Substitutions in a minibinder against a CENP-V/GFA domain-containing protein

The surface covered by the binder combined nonpolar side chains on the target's strands, a neighbouring lysine and arginine, and a loop bearing a tyrosine. The target was a CENP-V/GFA domain-containing protein from Vibrionales, and the binder was a 71-residue minibinder. All structures and binding outcomes here were computed rather than measured, so experiments might show otherwise.

Target sequence: MVLGSCLCNAVQFKVTGDFKRIVNCHCNLCRKMNGAAFSTYVAVLQTDFELVTGDLSFCDVTENARKHFCGECGTPIFNSNPKYAGLNILHLGCLDLDLLGELKPDVNIYNESKVSWLENISGLPTFDKAIG

Starting design: PIKYSELEEGIVYDFVEEGVRLRALREDGDLYIWPTDPDATEEEIIEALSAFYSENIDELWEAGALDDFFQ

At the start, the binder's first helix laid Tyr53 against target Gly86 and Leu87, and Trp61 against target Arg21, Val23 and Val107. Its second helix brought Phe69 and Phe70 onto the surface around target Ile89. Each trial altered the incumbent, the best design so far, and was compared with it.

Trial 1. The binder received I33V, E47D and I57S, and the predicted outcome for binding was a decline. Binder Ile33 had rested on target Tyr84, while Glu47 and Ile57 had only grazed the target. The variant could not be placed reliably, so the cause remained unclear, and the starting design stayed.

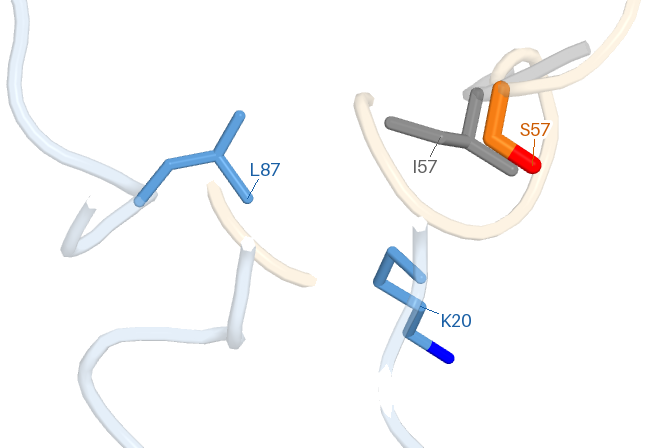
I57S is shown with the old side chain in gray, the new one in orange, and target Lys20 and Leu87 in blue. Here and below, any dashes link polar atoms that lie close in one sampled model; some don't hold up in repeat predictions, and the text doesn't count them.

Trial 2. With L66F, F70L and Q71M, the binder was expected to bind about as tightly. Binder Leu70 kept target Tyr41 and reached Cys30 but gave up Val23, Ile89 and Ile109. Binder Phe66 met target Tyr84, and position 71 traded a hydrogen bond with target Tyr110 for a backbone bond to Thr62. Gains may have offset losses, and none of the substitutions was kept.

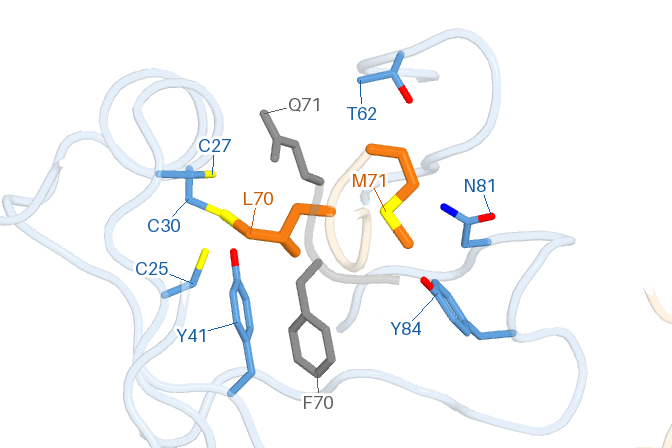
F70L and Q71M are shown with target residues including Cys30, Tyr41 and Thr62.

Trial 3. The F69L variant showed essentially unchanged predicted binding. Leucine still touched target Asn81 and Ile89, though no longer Leu87, which suggested that an aromatic ring was dispensable here. The incumbent stood.

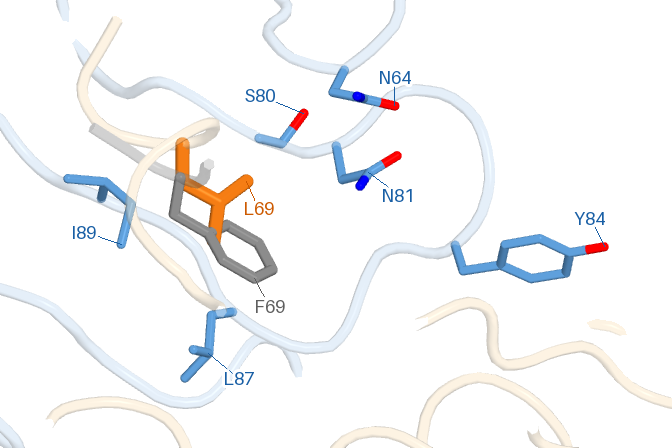
F69L is shown with target residues including Asn81, Leu87 and Ile89.

Trial 4. S54D left the design a stronger binder in the prediction. Like serine, aspartate lay against target Leu45, but it also formed a salt bridge with target Lys20. This pairing of opposite charges probably explained the gain, and the variant became the incumbent.

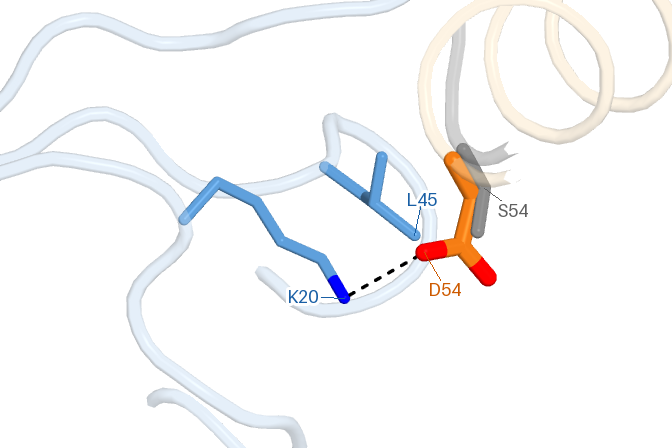
S54D is shown with target Lys20 and Leu45.

Trial 5. P1S, K3R, E47R and D54S were introduced, and the computed outcome was a decline in binding. Restoring serine removed the salt bridge to target Lys20. That was the likeliest cause, since the other positions had little or no target contact. The set was discarded.

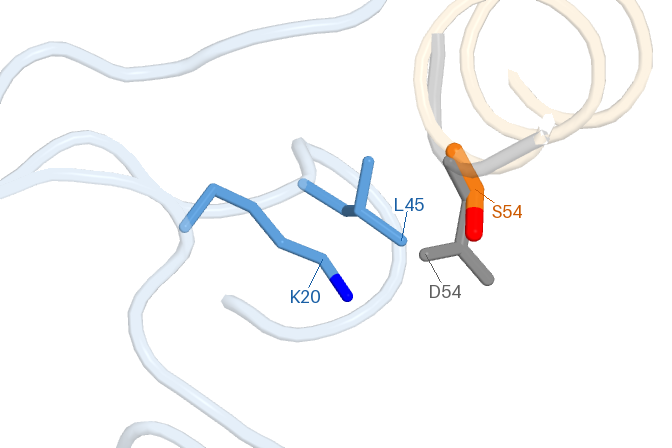
D54S is shown with target Lys20 and Leu45.

Trial 6. With L49A, D54E and W61F, the binder was expected to hold about as tightly as before. Binder Ala49 still touched target Ala85, and binder Glu54 still paired with target Lys20. The smaller ring at 61 retained target Arg21, Val23 and Val107 but lost Ile109. The main interactions thus survived, and the incumbent remained.

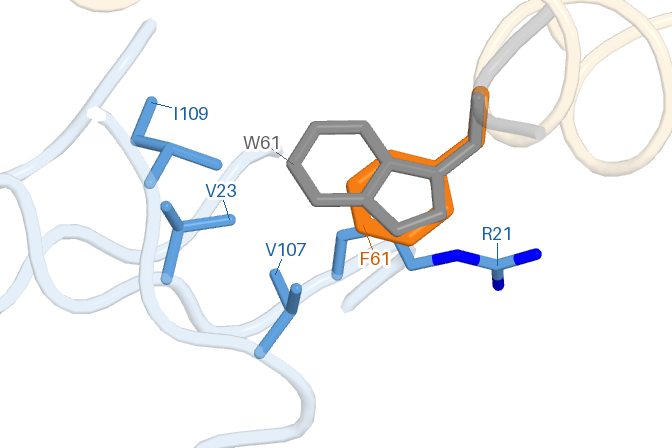
W61F is shown with target Arg21, Val23, Val107 and Ile109.

Trial 7. The D54E variant showed poorer predicted binding and was dropped. Both the bridge to target Lys20 and the contact with Leu45 persisted, so the contacts did not explain the result. The longer, more flexible glutamate may have been costlier to hold in place, a cost perhaps offset by its companions in trial 6.

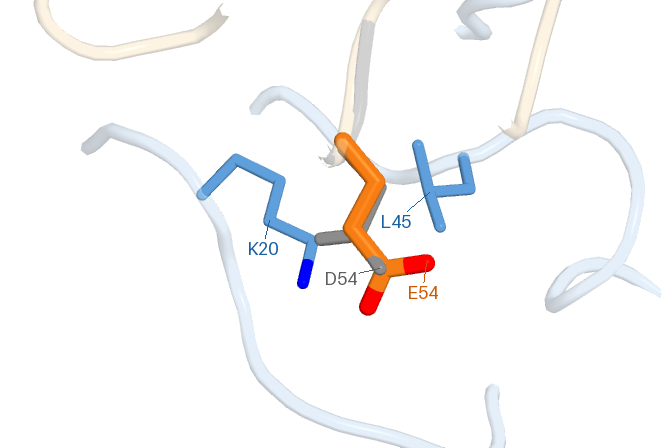
D54E is shown with target Lys20 and Leu45.

Trial 8. E17L, I33L and F69L made the design a far stronger predicted binder and the new incumbent. Binder Leu69 exchanged target Asn81 for Tyr84 while keeping Leu87 and Ile89, and binder Leu17 and Leu33 made no lasting target contact. Elsewhere, binder Asp30 gained a salt bridge to target Lys83, and binder Tyr53 and Ala65 engaged target Tyr84. A closer fit around that loop may have been responsible, but no single substitution could be credited, and F69L alone had earlier been neutral.

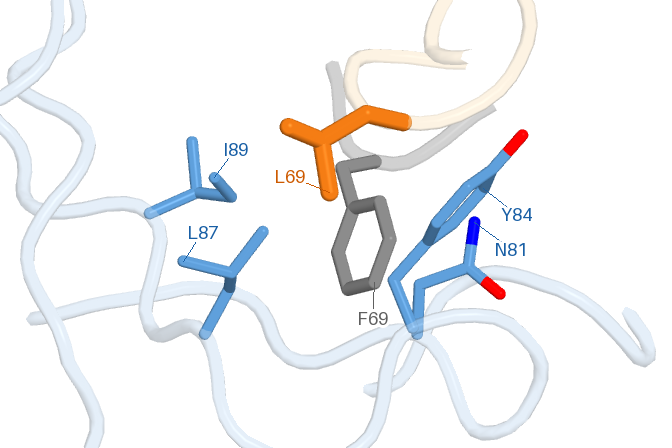
F69L is shown with target Asn81, Tyr84, Leu87 and Ile89.

Trial 9. The binder received L49A, Y53F and W61F, and the modelled outcome was improved binding. Each smaller side chain kept its partners, with binder Phe53 covering target Tyr84, Gly86 and Leu87. Contacts shifted elsewhere: target Tyr84 gained binder Leu31 but lost Ala65 and Leu66. The trimmed atoms seemed unnecessary, although the source of the gain was uncertain. All three substitutions were carried forward.

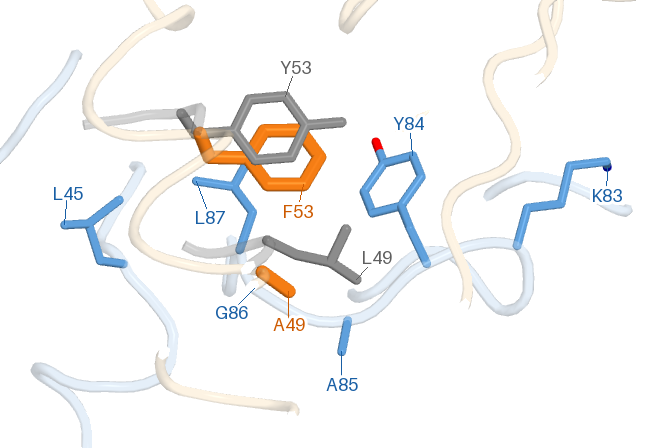
Y53F and L49A are shown with target residues including Tyr84, Ala85, Gly86 and Leu87.

Trial 10. With F53E, the binder was expected to bind far less tightly, and phenylalanine was retained. No dependable arrangement of the complex emerged. The ring had covered target Tyr84, Gly86 and Leu87, a largely nonpolar patch that would probably repay little of the cost of stripping water from a carboxylate.

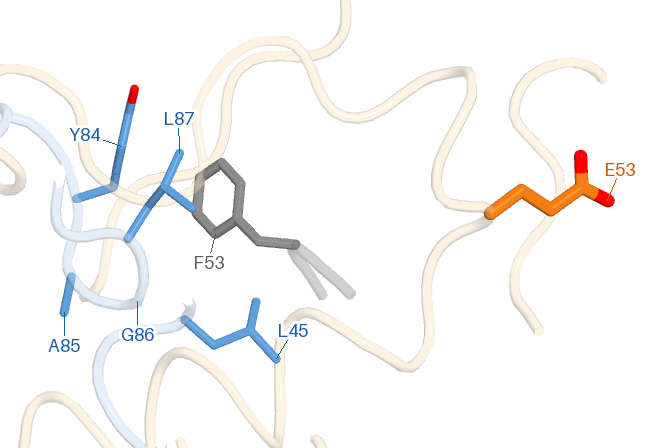
F53E, laid onto the earlier design's pose, is shown with target residues including Tyr84, Gly86 and Leu87.

Trial 11. The variant carrying D30S, L69T and Q71M showed poorer computed binding and was set aside. Binder Ser30 lost the links to target Lys83 and Asn64. Binder Thr69 hydrogen-bonded to target Asn81 and Tyr84 but left Ile89, and binder Met71 lacked the bond to target Tyr110. Any of these losses could have contributed.

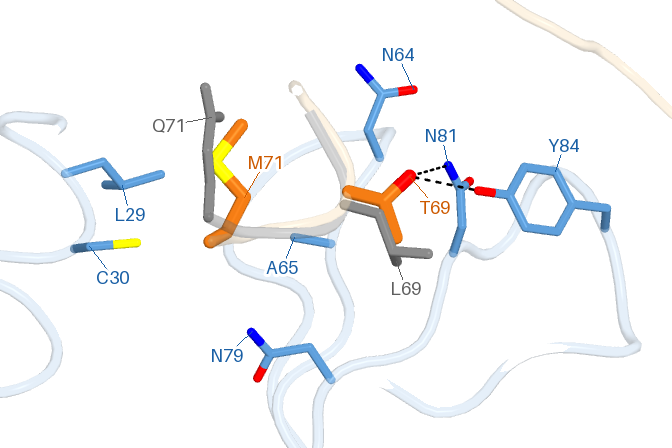
Q71M and L69T are shown with target residues including Leu29, Asn79, Asn81 and Tyr84.

Trial 12. S50D, F53Y, D54N and D58T left a far weaker predicted binder, which was not kept. Its placement was uncertain, but neutral residues at 54 and 58 could not preserve the salt bridges to target Lys20 and Arg21. Aspartate also lacked the hydroxyl with which binder Ser50 had bonded to the backbone of target Thr47 and Gly86. These possible costs could not be separated.

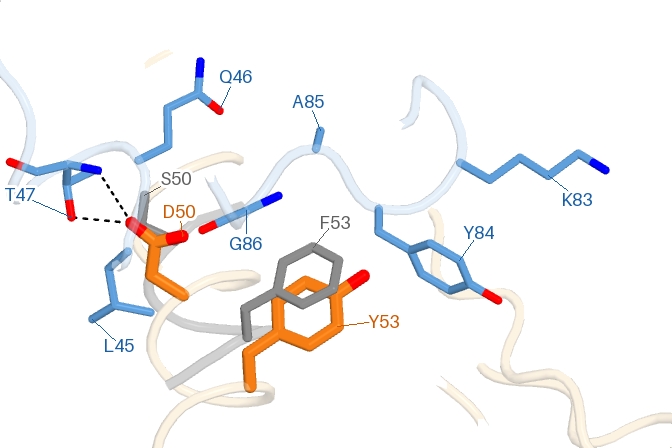
F53Y and S50D are shown with target residues including Thr47, Tyr84 and Gly86.

Trial 13. D54E, F61I and L69F were introduced, and the predicted outcome was a steep decline in binding. Binder Ile61 kept target Arg21 but lost Val23 and Val107, whereas binder Phe69 broadened its contacts and Glu54 kept its bridge. The shorter reach at 61 plausibly added to the glutamate penalty of trial 7. The incumbent stayed.

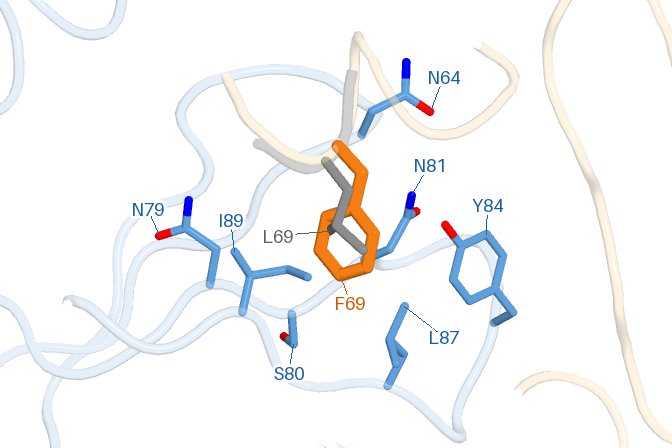
L69F is shown with target residues including Asn79, Tyr84, Leu87 and Ile89.

Trial 14. With K3R, A24V, D28N and E47K, the binder was expected to bind more tightly, and it became the incumbent. Binder position 47 only brushed target Thr47 before and after, and the others had no persistent target contact. The contacts therefore offered no explanation, though the more positive net charge or an effect on the binder's fold might have mattered.

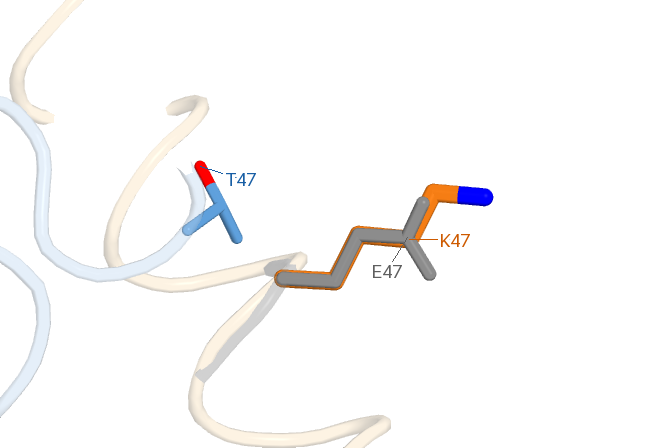
E47K is shown with target Thr47.

Trial 15. The variant carrying D30L, D54Y and D67M showed much poorer predicted binding and was discarded. Binder Leu30 and Tyr54 forfeited the salt bridges to target Lys83 and Lys20, respectively. Binder Met67 settled against target Ile109 and Tyr110, but this added packing apparently could not replace the charge pairs.

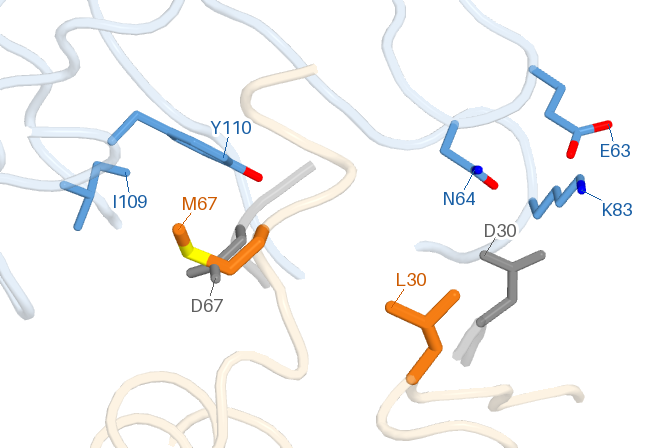
D30L and D67M are shown with target Glu63, Asn64, Lys83, Ile109 and Tyr110.

Trial 16. F53S left the design a far weaker binder in the model, and the incumbent stood. Serine hydrogen-bonded to target Tyr84 and still touched Leu87, but no longer covered Gly86. Together with F53E, this suggested that the patch needed a broad nonpolar face more than polar partners.

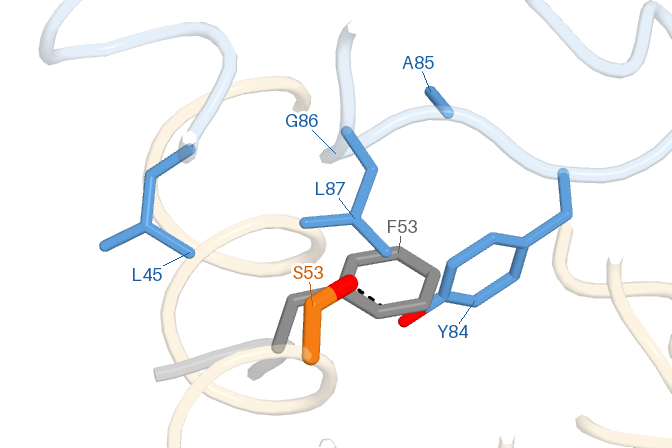
F53S is shown with target residues including Tyr84, Gly86 and Leu87.

Trial 17. The binder received L33D, D54R and F61E, and the computed outcome was a large decline in binding. The variant had no reliable placement and was dropped. Judging from the old contacts, binder Arg54 would have faced a like charge in target Lys20, and binder Glu61 the nonpolar target Val23 and Val107. Binder Asp33 might also have disturbed the strand whose backbone had bonded to target Lys83.

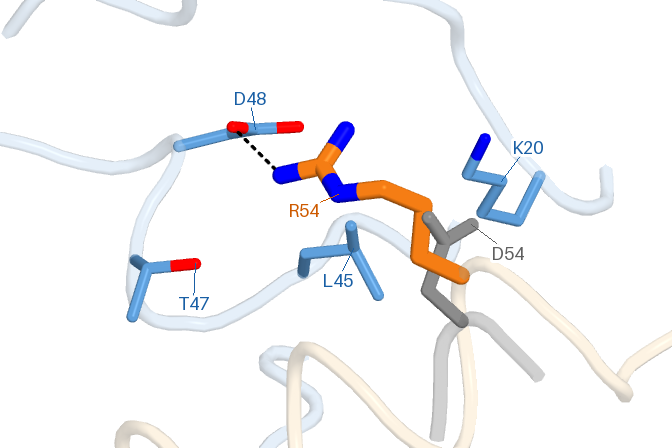
D54R is shown with target Lys20, Leu45, Thr47 and Asp48.

The best design overall came from trial 14 and was predicted to bind far better than the start, with a confidently modelled interface. It carried K3R, E17L, A24V, D28N, I33L, E47K, L49A, Y53F, S54D, W61F and F69L.

Final design: PIRYSELEEGIVYDFVLEGVRLRVLRENGDLYLWPTDPDATEEEIIKAASAFFDENIDELFEAGALDDLFQ

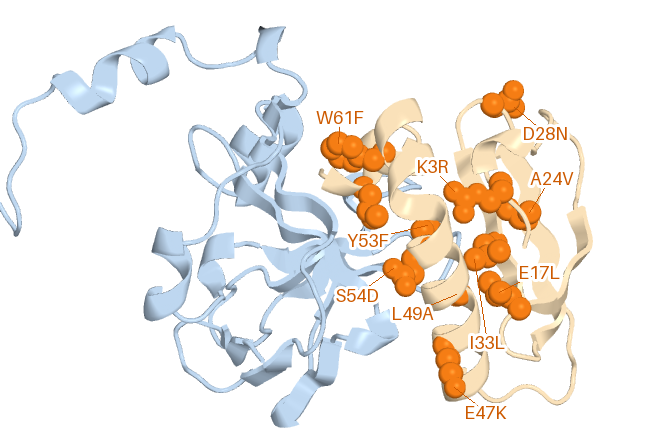
The whole final complex is shown with the target in pale blue, the binder in pale orange, and side chains that differ from the start as orange spheres.

Against this target, the predictions favored nonpolar packing flanked by acidic side chains. The clearest preferences, each isolated by single substitutions, were an aromatic ring at binder position 53, over target Tyr84, Gly86 and Leu87, and aspartate at 54, beside target Lys20. Combined substitutions and the final contacts gave less direct support to an aromatic residue at binder position 61, leucine or phenylalanine at 69, a large nonpolar residue at 70, serine at 50, and aspartates at 30 and 58 facing target Lys83 and Arg21. Alanine sufficed at 49. The predictions disfavored small polar or acidic residues at 53, lengthening the acid at 54, and sets of substitutions that broke the salt bridges or removed the ring at 61.